Mutating a nanobody against a Wohlfahrtiimonas tail fiber assembly protein

The target is a tail fiber assembly protein from Wohlfahrtiimonas: MKTKHFKDKNNNLFGIIIHKENAETWESEIQEDWTEITIEEARDIANPPLTQEELDAQKEAENQAFLASETRRTNDAITVLDDAIEFELATNEEMVQHKELRKYRLMLSRVPNQETWLLNPVWPICPEFFKPKE

The starting binder is a nanobody, numbered sequentially rather than by an antibody scheme: QVQLVETGGGLVQPGGSLRLSCAASGFTFSSATMGWARQVPGKGLEWVSYIYPGGTTAYQDSVKGRFTISRDNAKSTVYLQMNSLKPEDTAVYYCATLNYPGGSSAARVSWGQGTQVTVSS

The predicted pose of the binder on its target:
């Protein structure tokens, strides 16, 4: 399966699919104002790479969203365990988990204090029992 | 303006299945050839499959019998049903079209943004 890719001077993209019916004639379909390009060049012209500024902004937004989401998820889990402890229903395992989650929450709260925040934070290690299911 | 939007990518185990969709607008879908290409990590971009306006299909040898391209002209959508997925099918999958606008003999090409497919244990 073979396709040739071209552009004109205005970066309009063109293609010729080569098959048995045009194997000897496909070159005659090339227009005079076309330049042959690779398939990768064609994809990149159609989807230009983001600038460094755009990539950084996207990464910053992702980091803020992750911190907010992870903090909320952690708070919700601690609230349930707080109830279990208050009503004397917590197991020994739940007591250990409660302590680990409070430490994790504290470390999350300090992520915005890192000099590398907002773009390149160092995330605390999520407790193994608390990692999202795959 | 031509727009192509891919959906349906994700993580799947070897032997699993995914169905990719590409919603198209801004051109006469029923008269265009539609295709899927993929960028395998560390390798070049390669064509996977085409479907012609009349419904004739073509496939890369490595996906024949496992992948099925189809189109729904009423919805202006092309699909890629991927069965018996292997780790080597891991790639970003791009929708593309070869469109012959307004009596032109030149095929105009447009590309979508891509959707990630990951096949891993």
């Amino acid at each position: 399966m073979k396709t040739k890719h071209f552009k004109d001077k205005n970066n309009n993209l063109f293609g010729i699919i080569i098959h048995k019916e045009n194997a000897e004639t496909w070159e005659s379909e090339i227009q005079e104002d076309w330049t042959e390009i690779t398939i990768e060049e064609a994809r990149d012209i159609a989807n230009p790479p983001l600038t460094q500024e755009e990539l950084d902004a996207q990464k910053e937004a992702e980091n803020q969203a992750f911190l907010a989401s992870e903090t909320r998820r952690t708070n919700d889990a601690i609230t349930v365990l707080d109830d279990a402890i208050e009503f004397e229903l917590a197991t020994n395992e739940e007591m250990v988990q409660h302590k680990e989650l409070r430490k994790y929450r504290l470390m999350l709260s300090r992520v915005p204090n890192q000099e590398t925040w907002l773009l390149n934070p160092v995330w605390p290690i999520c407790p193994e029992f608390f990692k999202p299911k795959e | 303006q031509v727009q192509l939007v891919e959906t349906g990518g994700g993580l799947v185990q070897p032997g699993g299945s995914l169905r990719l969709s590409c919603a198209a607008s801004g051109f006469t879908f029923s008269s265009a050839t539609m295709g899927w290409a993929r960028q395998v990590p560390g390798k070049g971009l390669e064509w996977v499959s085409y479907i012609y306006p009349g419904g004739t299909t073509a496939y890369q040898d490595s996906v024949k019998g496992r992948f099925t391209i189809s189109r729904d002209n009423a919805k202006s959508t092309v699909y890629l049903q991927m069965n018996s997925l292997k780790p080597e099918d891991t790639a970003v999958y791009y929708c593309a079209t070869l469109n012959y606008p307004g009596g032109s003999s030149a095929a105009r090409v447009s590309w979508g943004q891509g959707t990630q497919v990951t096949v891993s244990s």

All structures and effects on binding here are computed from a model's assessment of the interface, not measured.

Q: Do the mutations Ala58 to Glu and Tyr59 to Phe, both in the binder's CDR2, undermine what the starting design does well?

A: No, they are predicted to build on it, and this mutant becomes the current lead. Glu58 rests against target Met1, which alanine only grazes, while position 59 stays at the fringe of that methionine. Binder Tyr52 also picks up target His19. The longer reach of Glu58 may help, but neither mutation can be credited alone.

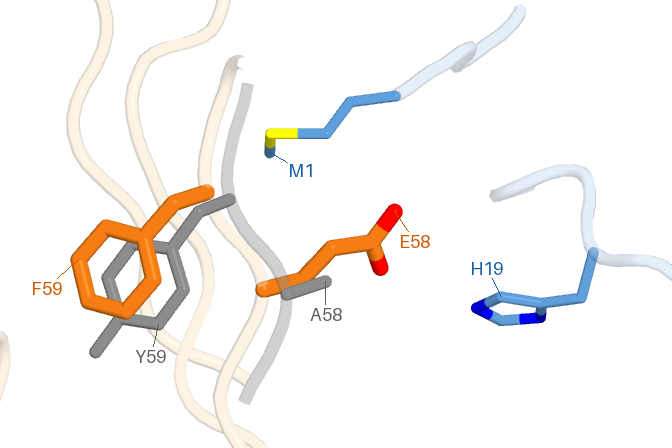
Ala58 to Glu and Tyr59 to Phe near target Met1 and His19, with old side chains gray, new ones orange and target residues blue. Dashes in these pictures mark polar contacts in a single prediction; the discussion ignores those that don't recur across predictions.

Q: Would the binder bind better or worse after Glu58 to Tyr?

A: Worse, by the prediction, so Glu58 stays. Tyrosine still lies against target Met1, but binder Tyr52 loses target His19. Simply reaching the methionine is apparently not enough, and the contacts offer no firm explanation.

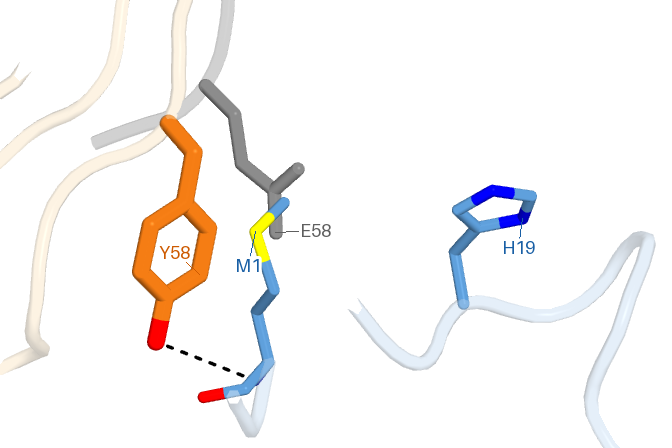
Glu58 to Tyr, with target Met1 and His19.

Q: Does the CDR2 mutant Tyr50 to Ile bind more tightly or more loosely than the current lead?

A: More loosely, as modelled. Tyr50 covers target Met1 and Ile17 and hydrogen bonds to target Thr3, whereas isoleucine, shorter and without a ring, keeps only Met1. Binder Trp47 also switches its hydrogen bond from target His5 to Thr3. Tyrosine is kept.

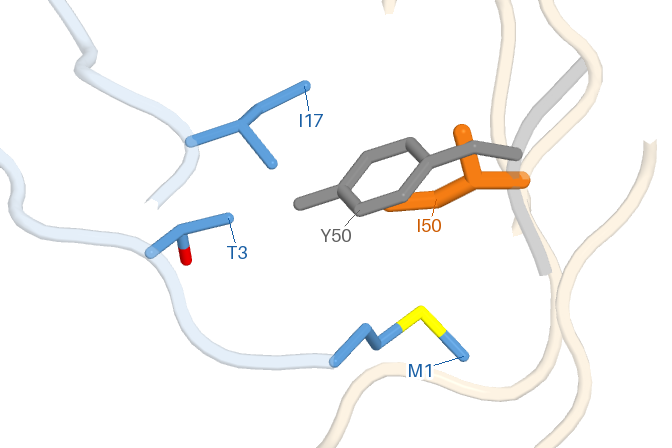
Tyr50 to Ile, with target Met1, Thr3 and Ile17.

Q: How would Arg108 to Gly, in CDR3, change the binder's engagement with the target?

A: It greatly weakens predicted engagement. Arg108 lies along target Asn12 and Phe14, and the glycine mutant cannot be placed reliably on the target. In the current lead, the flanking Ala107 and Val109 pair their backbones with target Gly15 and Leu13, so a flexible glycine between them may unsettle that pairing. Arginine stays.

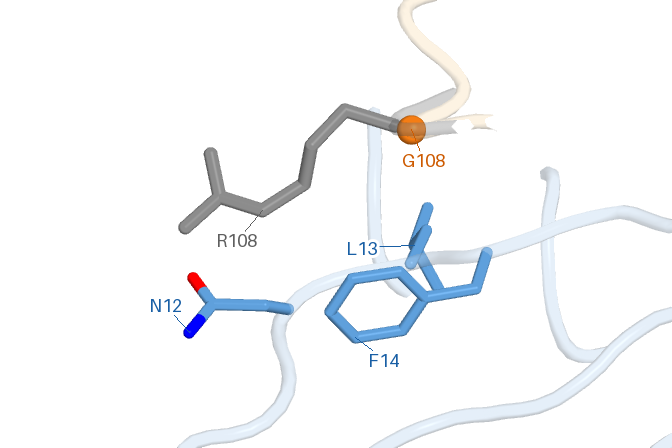
Arg108 to Gly, with target Asn12, Leu13 and Phe14.

Q: Is the CDR2 pair Tyr50 to Ser and Glu58 to Leu affinity-enhancing, affinity-reducing or affinity-neutral?

A: Strongly affinity-reducing, in the prediction, and both are dropped. No trustworthy arrangement of the complex emerges, so the new contacts are unknown. Serine is probably too small to span target Met1, Thr3 and Ile17 as tyrosine does, though replacing Glu58 beside Met1 may also contribute.

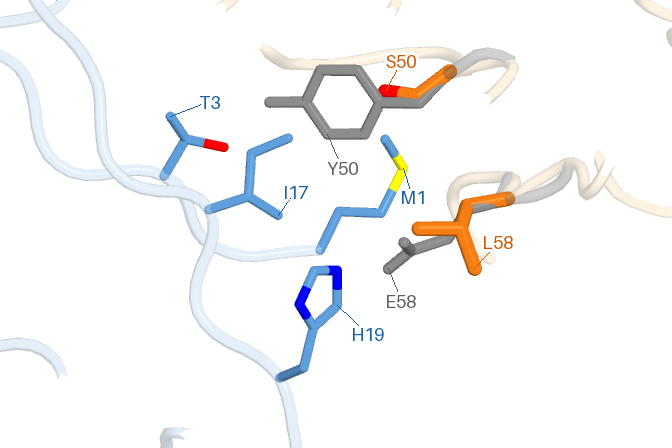
Tyr50 to Ser and Glu58 to Leu, overlaid on the earlier pose, with target Met1, Thr3, Ile17 and His19.

Q: Does Ser105 to Gly, in the binder's CDR3, undermine the current lead?

A: No, it is predicted to keep pace, and the lead is unchanged. Serine only skims target Glu29, and glycine skims target Ile16 and Glu29, so there seems little to lose here. Binder Tyr52 lets go of target His19 at no evident cost.

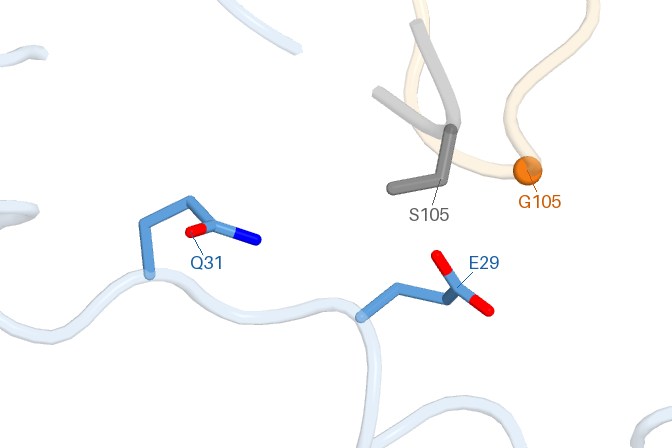
Ser105 to Gly, with target Glu29 and Gln31.

Q: Would the binder bind better or worse after Leu98 to Phe, in CDR3?

A: Better, by the prediction, and this mutant becomes the current lead. Leucine meets only target Ile17, while phenylalanine spreads over target Thr3, Gly15 and Ile17. Glycine has no side chain, so it plausibly leaves a shallow hollow in the strand surface that suits a flat ring. The gain comes despite binder Tyr52 losing target His19.

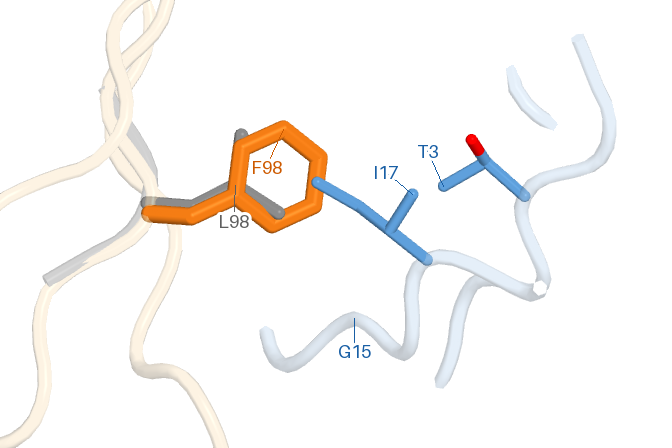
Leu98 to Phe, with target Thr3, Gly15 and Ile17.

Q: Does the CDR2 mutant Phe59 to Ile hold the target more tightly or more loosely?

A: Neither; it is expected to bind about as well, and Phe59 stays. Both side chains merely brush target Met1, which suggests a peripheral position. Binder Glu58 also slips off Met1 without an apparent penalty.

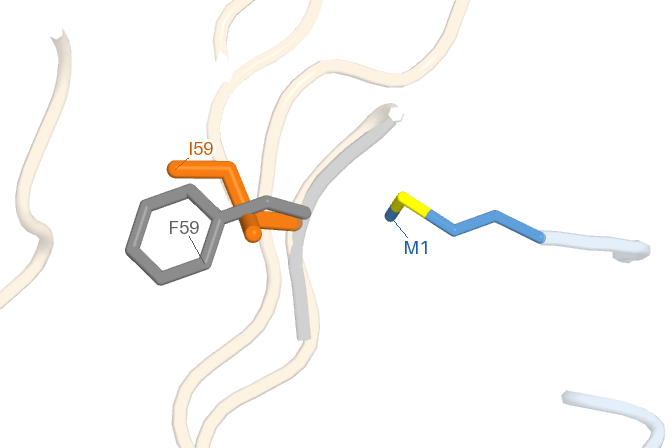
Phe59 to Ile, with target Met1.

Q: How would Arg108 to Pro change the binder's engagement?

A: It leaves predicted engagement about the same, so Arg108 is retained. Proline keeps target Phe14 but gives up the packing and hydrogen bond that arginine now has with target Asn12. Meanwhile, binder Ser104 gains a hydrogen bond to target Glu29, and binder Ala106 meets target Ile16. Since proline is tolerated and glycine is not, a restrained backbone and some cover for Phe14 may matter more than positive charge.

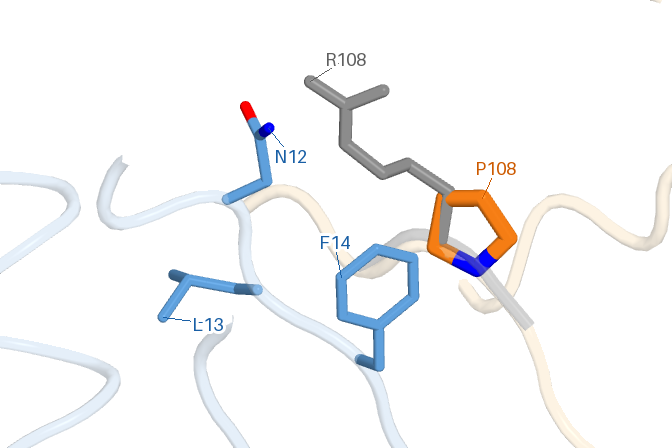
Arg108 to Pro, with target Asn12, Leu13 and Phe14.

Q: Does the binder mutation Phe98 to Val raise affinity, lower it or leave it alone?

A: It lowers predicted affinity sharply, and Phe98 stays. The phenylalanine ring bridges target Thr3, Gly15 and Ile17, while the valine mutant has no dependable modelled position on the target. Valine is hydrophobic too, but it is short and branches right next to the backbone, so it probably cannot reach across this patch.

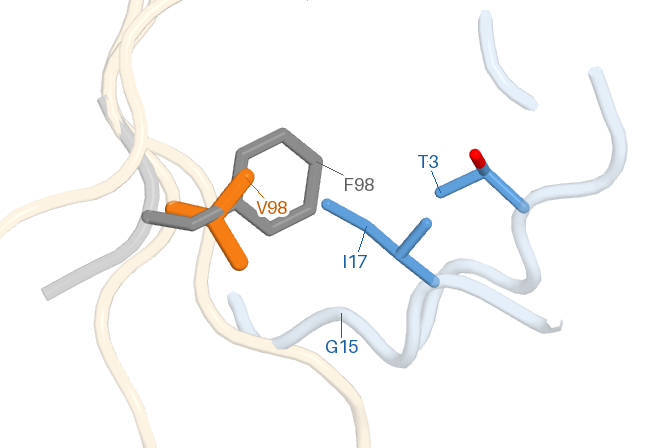
Phe98 to Val, overlaid on the earlier pose, with target Thr3, Gly15 and Ile17.

Q: Do the CDR3 mutations Phe98 to Leu and Arg108 to Glu together undermine what the current lead does well?

A: Yes, they are predicted to undermine it badly, and neither is kept. Leu98 holds on to target Gly15 and Ile17 but misses Thr3, and Glu108 keeps target Phe14 but loses Asn12. Leucine has already fared less well than phenylalanine at 98. Reversing the charge at 108 may add to the damage, but that mutation is not tested alone.

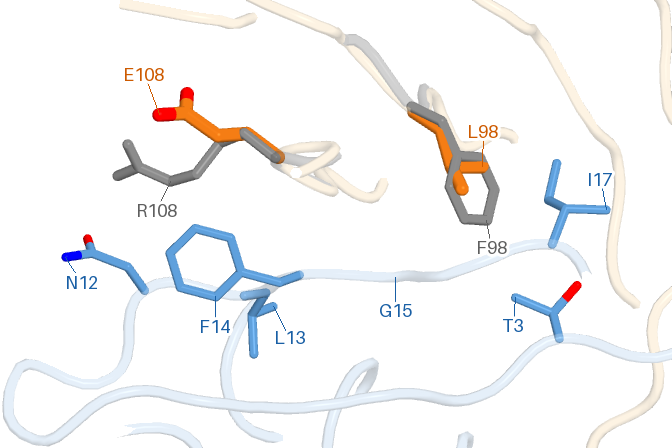
Phe98 to Leu and Arg108 to Glu, with target Thr3, Asn12, Leu13, Phe14, Gly15 and Ile17.

Q: Would the binder bind better or worse after Phe98 to Met?

A: Far worse, as computed, so the current lead stands. Of the three target residues under the ring, methionine keeps only Ile17, leaving Thr3 and Gly15. Binder Tyr52 settles against target Ile17 and binder Ser105 against target Glu29, but these gains do not make up the difference. A slim, flexible chain seems a poor substitute for a broad, rigid face.

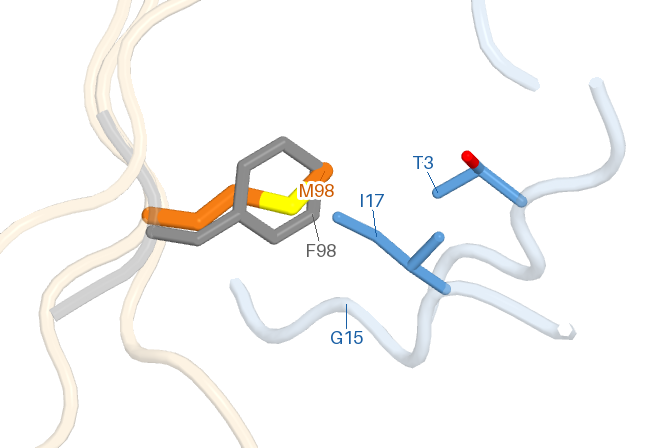
Phe98 to Met, with target Thr3, Gly15 and Ile17.

Q: Does the CDR2 mutant Tyr50 to Trp bind more tightly or more loosely than the current lead?

A: Neither; its predicted binding is similar, and Tyr50 remains. Tryptophan still covers target Met1 and Ile17, and it leans on target Thr3 in place of hydrogen bonding to it. Binder Trp47 leaves target His5 for Met1 and Thr3, taking over the hydrogen bond to the threonine, and binder Trp111 loses target Ala42. Set beside the isoleucine mutant, this suggests that a large aromatic side chain matters more at 50 than the hydroxyl does.

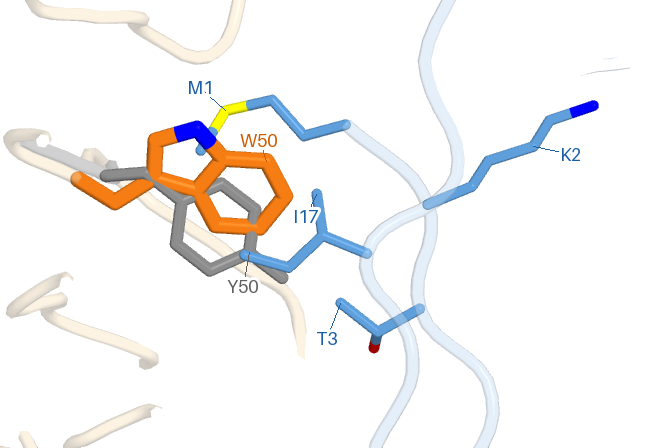
Tyr50 to Trp, with target Met1, Lys2, Thr3 and Ile17.

Q: How would Glu58 to Asp in CDR2, combined with Val109 to Leu in CDR3, change the binder's engagement?

A: The pair weakens modelled engagement and is set aside. Aspartate has the same charge as glutamate but is one carbon shorter, and it only grazes target Met1, where glutamate rests. Leu109 does what valine does, pairing its backbone with target Leu13 and lying against Leu13 and Phe14. Binder Trp47 gains target Thr3, and binder Tyr52 gains target Ile17. This mutant alone cannot show which mutation is responsible.

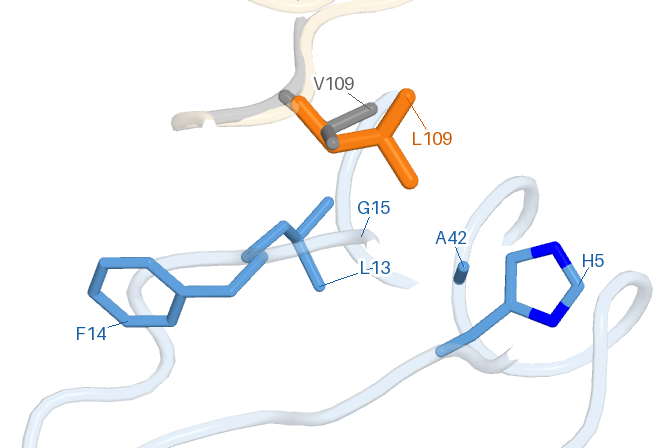
Val109 to Leu from the double mutant, with target His5, Leu13, Phe14, Gly15 and Ala42.

Q: Is Thr33 to Arg in CDR1, together with Phe98 to Gln in CDR3, affinity-enhancing, affinity-reducing or affinity-neutral?

A: It is predicted to be severely affinity-reducing, and the lead is unchanged. Thr33 just brushes target Ile17, and Phe98 covers target Thr3, Gly15 and Ile17, but the mutant's placement is too uncertain to read new contacts from. Trading the ring for a polar amide would fit the other losses at 98. A bulky, charged arginine beside the hydrophobic Ile17 could also hurt, and the two effects cannot be separated.

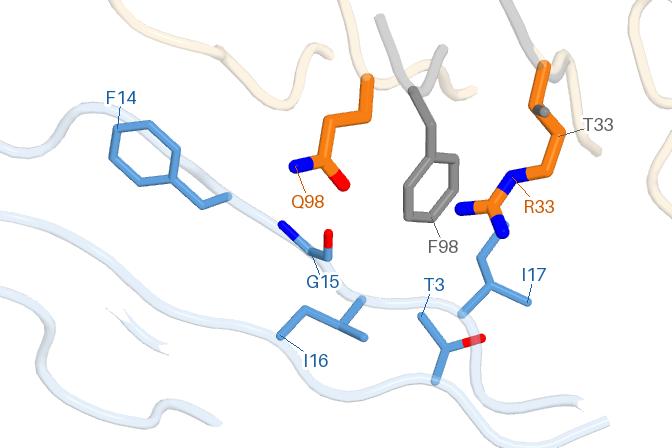
Phe98 to Gln and Thr33 to Arg, overlaid on the earlier pose, with target Thr3, Phe14, Gly15, Ile16 and Ile17.

Q: Does the binder mutation Val109 to Leu, on its own, undermine the current lead?

A: Yes, in the prediction it does, so Val109 stays. Leucine retains the backbone hydrogen bond to target Leu13 and the packing against Leu13 and Phe14. Binder Trp47 even gains target Thr3, and binder Gln113 forms a hydrogen bond to target Asn47, so the contacts do not explain the loss. One possibility is that valine, which favors an extended strand conformation, better supports the backbone pairing. This mutation could also account for the earlier setback when it was combined with Glu58 to Asp.

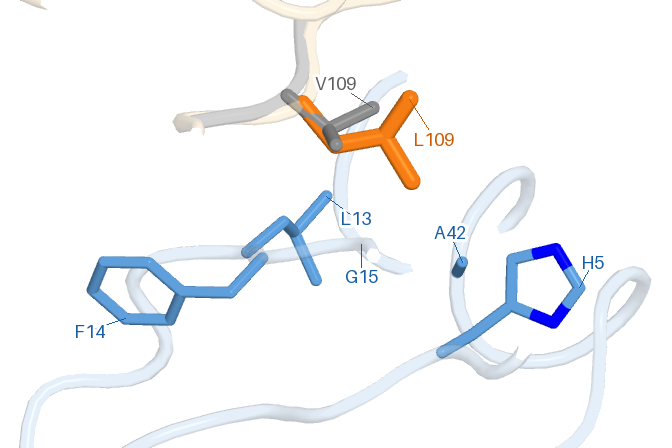
Val109 to Leu alone, with target His5, Leu13, Phe14, Gly15 and Ala42.

Q: Would the binder bind better or worse after Pro101 to Leu, in CDR3?

A: Better, as predicted, and this mutant becomes the current lead. Proline has no consistent contact with the target, whereas leucine reaches target Phe14 and Trp34, two aromatic side chains that are natural partners for a hydrophobic one. Further along the loop, binder Ser105 gains hydrogen bonds to target Asn22 and Glu29, and binder Ala106 meets target Ile16. Removing the proline may therefore help twice, by adding a useful side chain and by letting the loop settle closer.

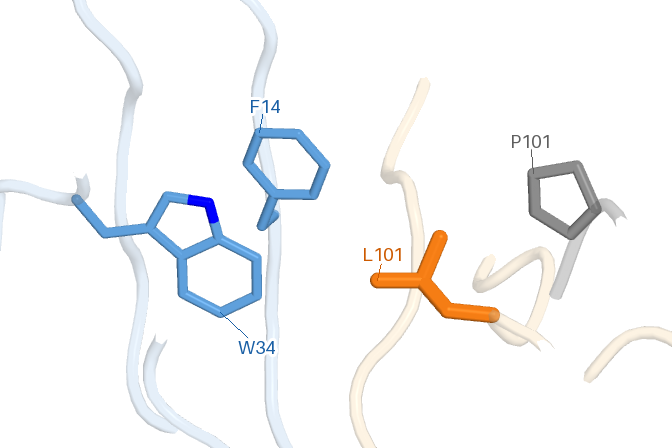
Pro101 to Leu, with the previous binder overlaid on the new pose, beside target Phe14 and Trp34.

That mutant is the best design overall, carrying Ala58 to Glu, Tyr59 to Phe, Leu98 to Phe and Pro101 to Leu. It is predicted to bind far better than the starting nanobody, and its interface is modelled with confidence.

Its sequence is: QVQLVETGGGLVQPGGSLRLSCAASGFTFSSATMGWARQVPGKGLEWVSYIYPGGTTEFQDSVKGRFTISRDNAKSTVYLQMNSLKPEDTAVYYCATFNYLGGSSAARVSWGQGTQVTVSS

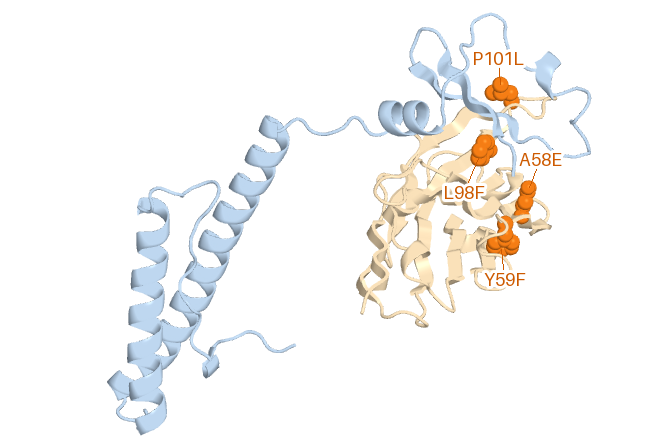
The whole final complex, with the target pale blue, the binder pale orange and the side chains that differ from the start as orange spheres.

The predictions favor a binder whose CDR3 runs alongside the target strand from Leu13 to Gly15, with binder Ala107 and Val109 making the backbone hydrogen bonds. Valine is preferred to leucine at 109. Between them, position 108 accepts arginine or proline against target Phe14. Glycine is to be avoided there, and glutamate is suspect, although it is seen only in a double mutant. Leucine is favored over proline at 101, where it covers target Phe14 and Trp34.

They also favor two aromatic side chains over the target surface around Thr3 and Ile17. Binder position 98 wants phenylalanine, which spans Thr3, Gly15 and Ile17, and leucine, valine and methionine all fall short. Position 50 takes tyrosine or tryptophan, and the mutants with smaller residues there do worse. Nearby, glutamate is preferred to tyrosine at 58 beside target Met1, while positions 59 and 105 tolerate the single swaps tried.

Finally, the modelled complex relies on binder framework residues that no mutant tests. Gln39 and Tyr94 hydrogen bond to target Arg43, while Leu45, Trp47 and Trp111 lie against the target helix from Ile39 to Ala46, and Gly112 hydrogen bonds to target Asn47. The best predicted design leaves that framework intact, keeps the backbone pairing, and fills the neighboring target surfaces with broad rings and well-placed hydrophobic side chains.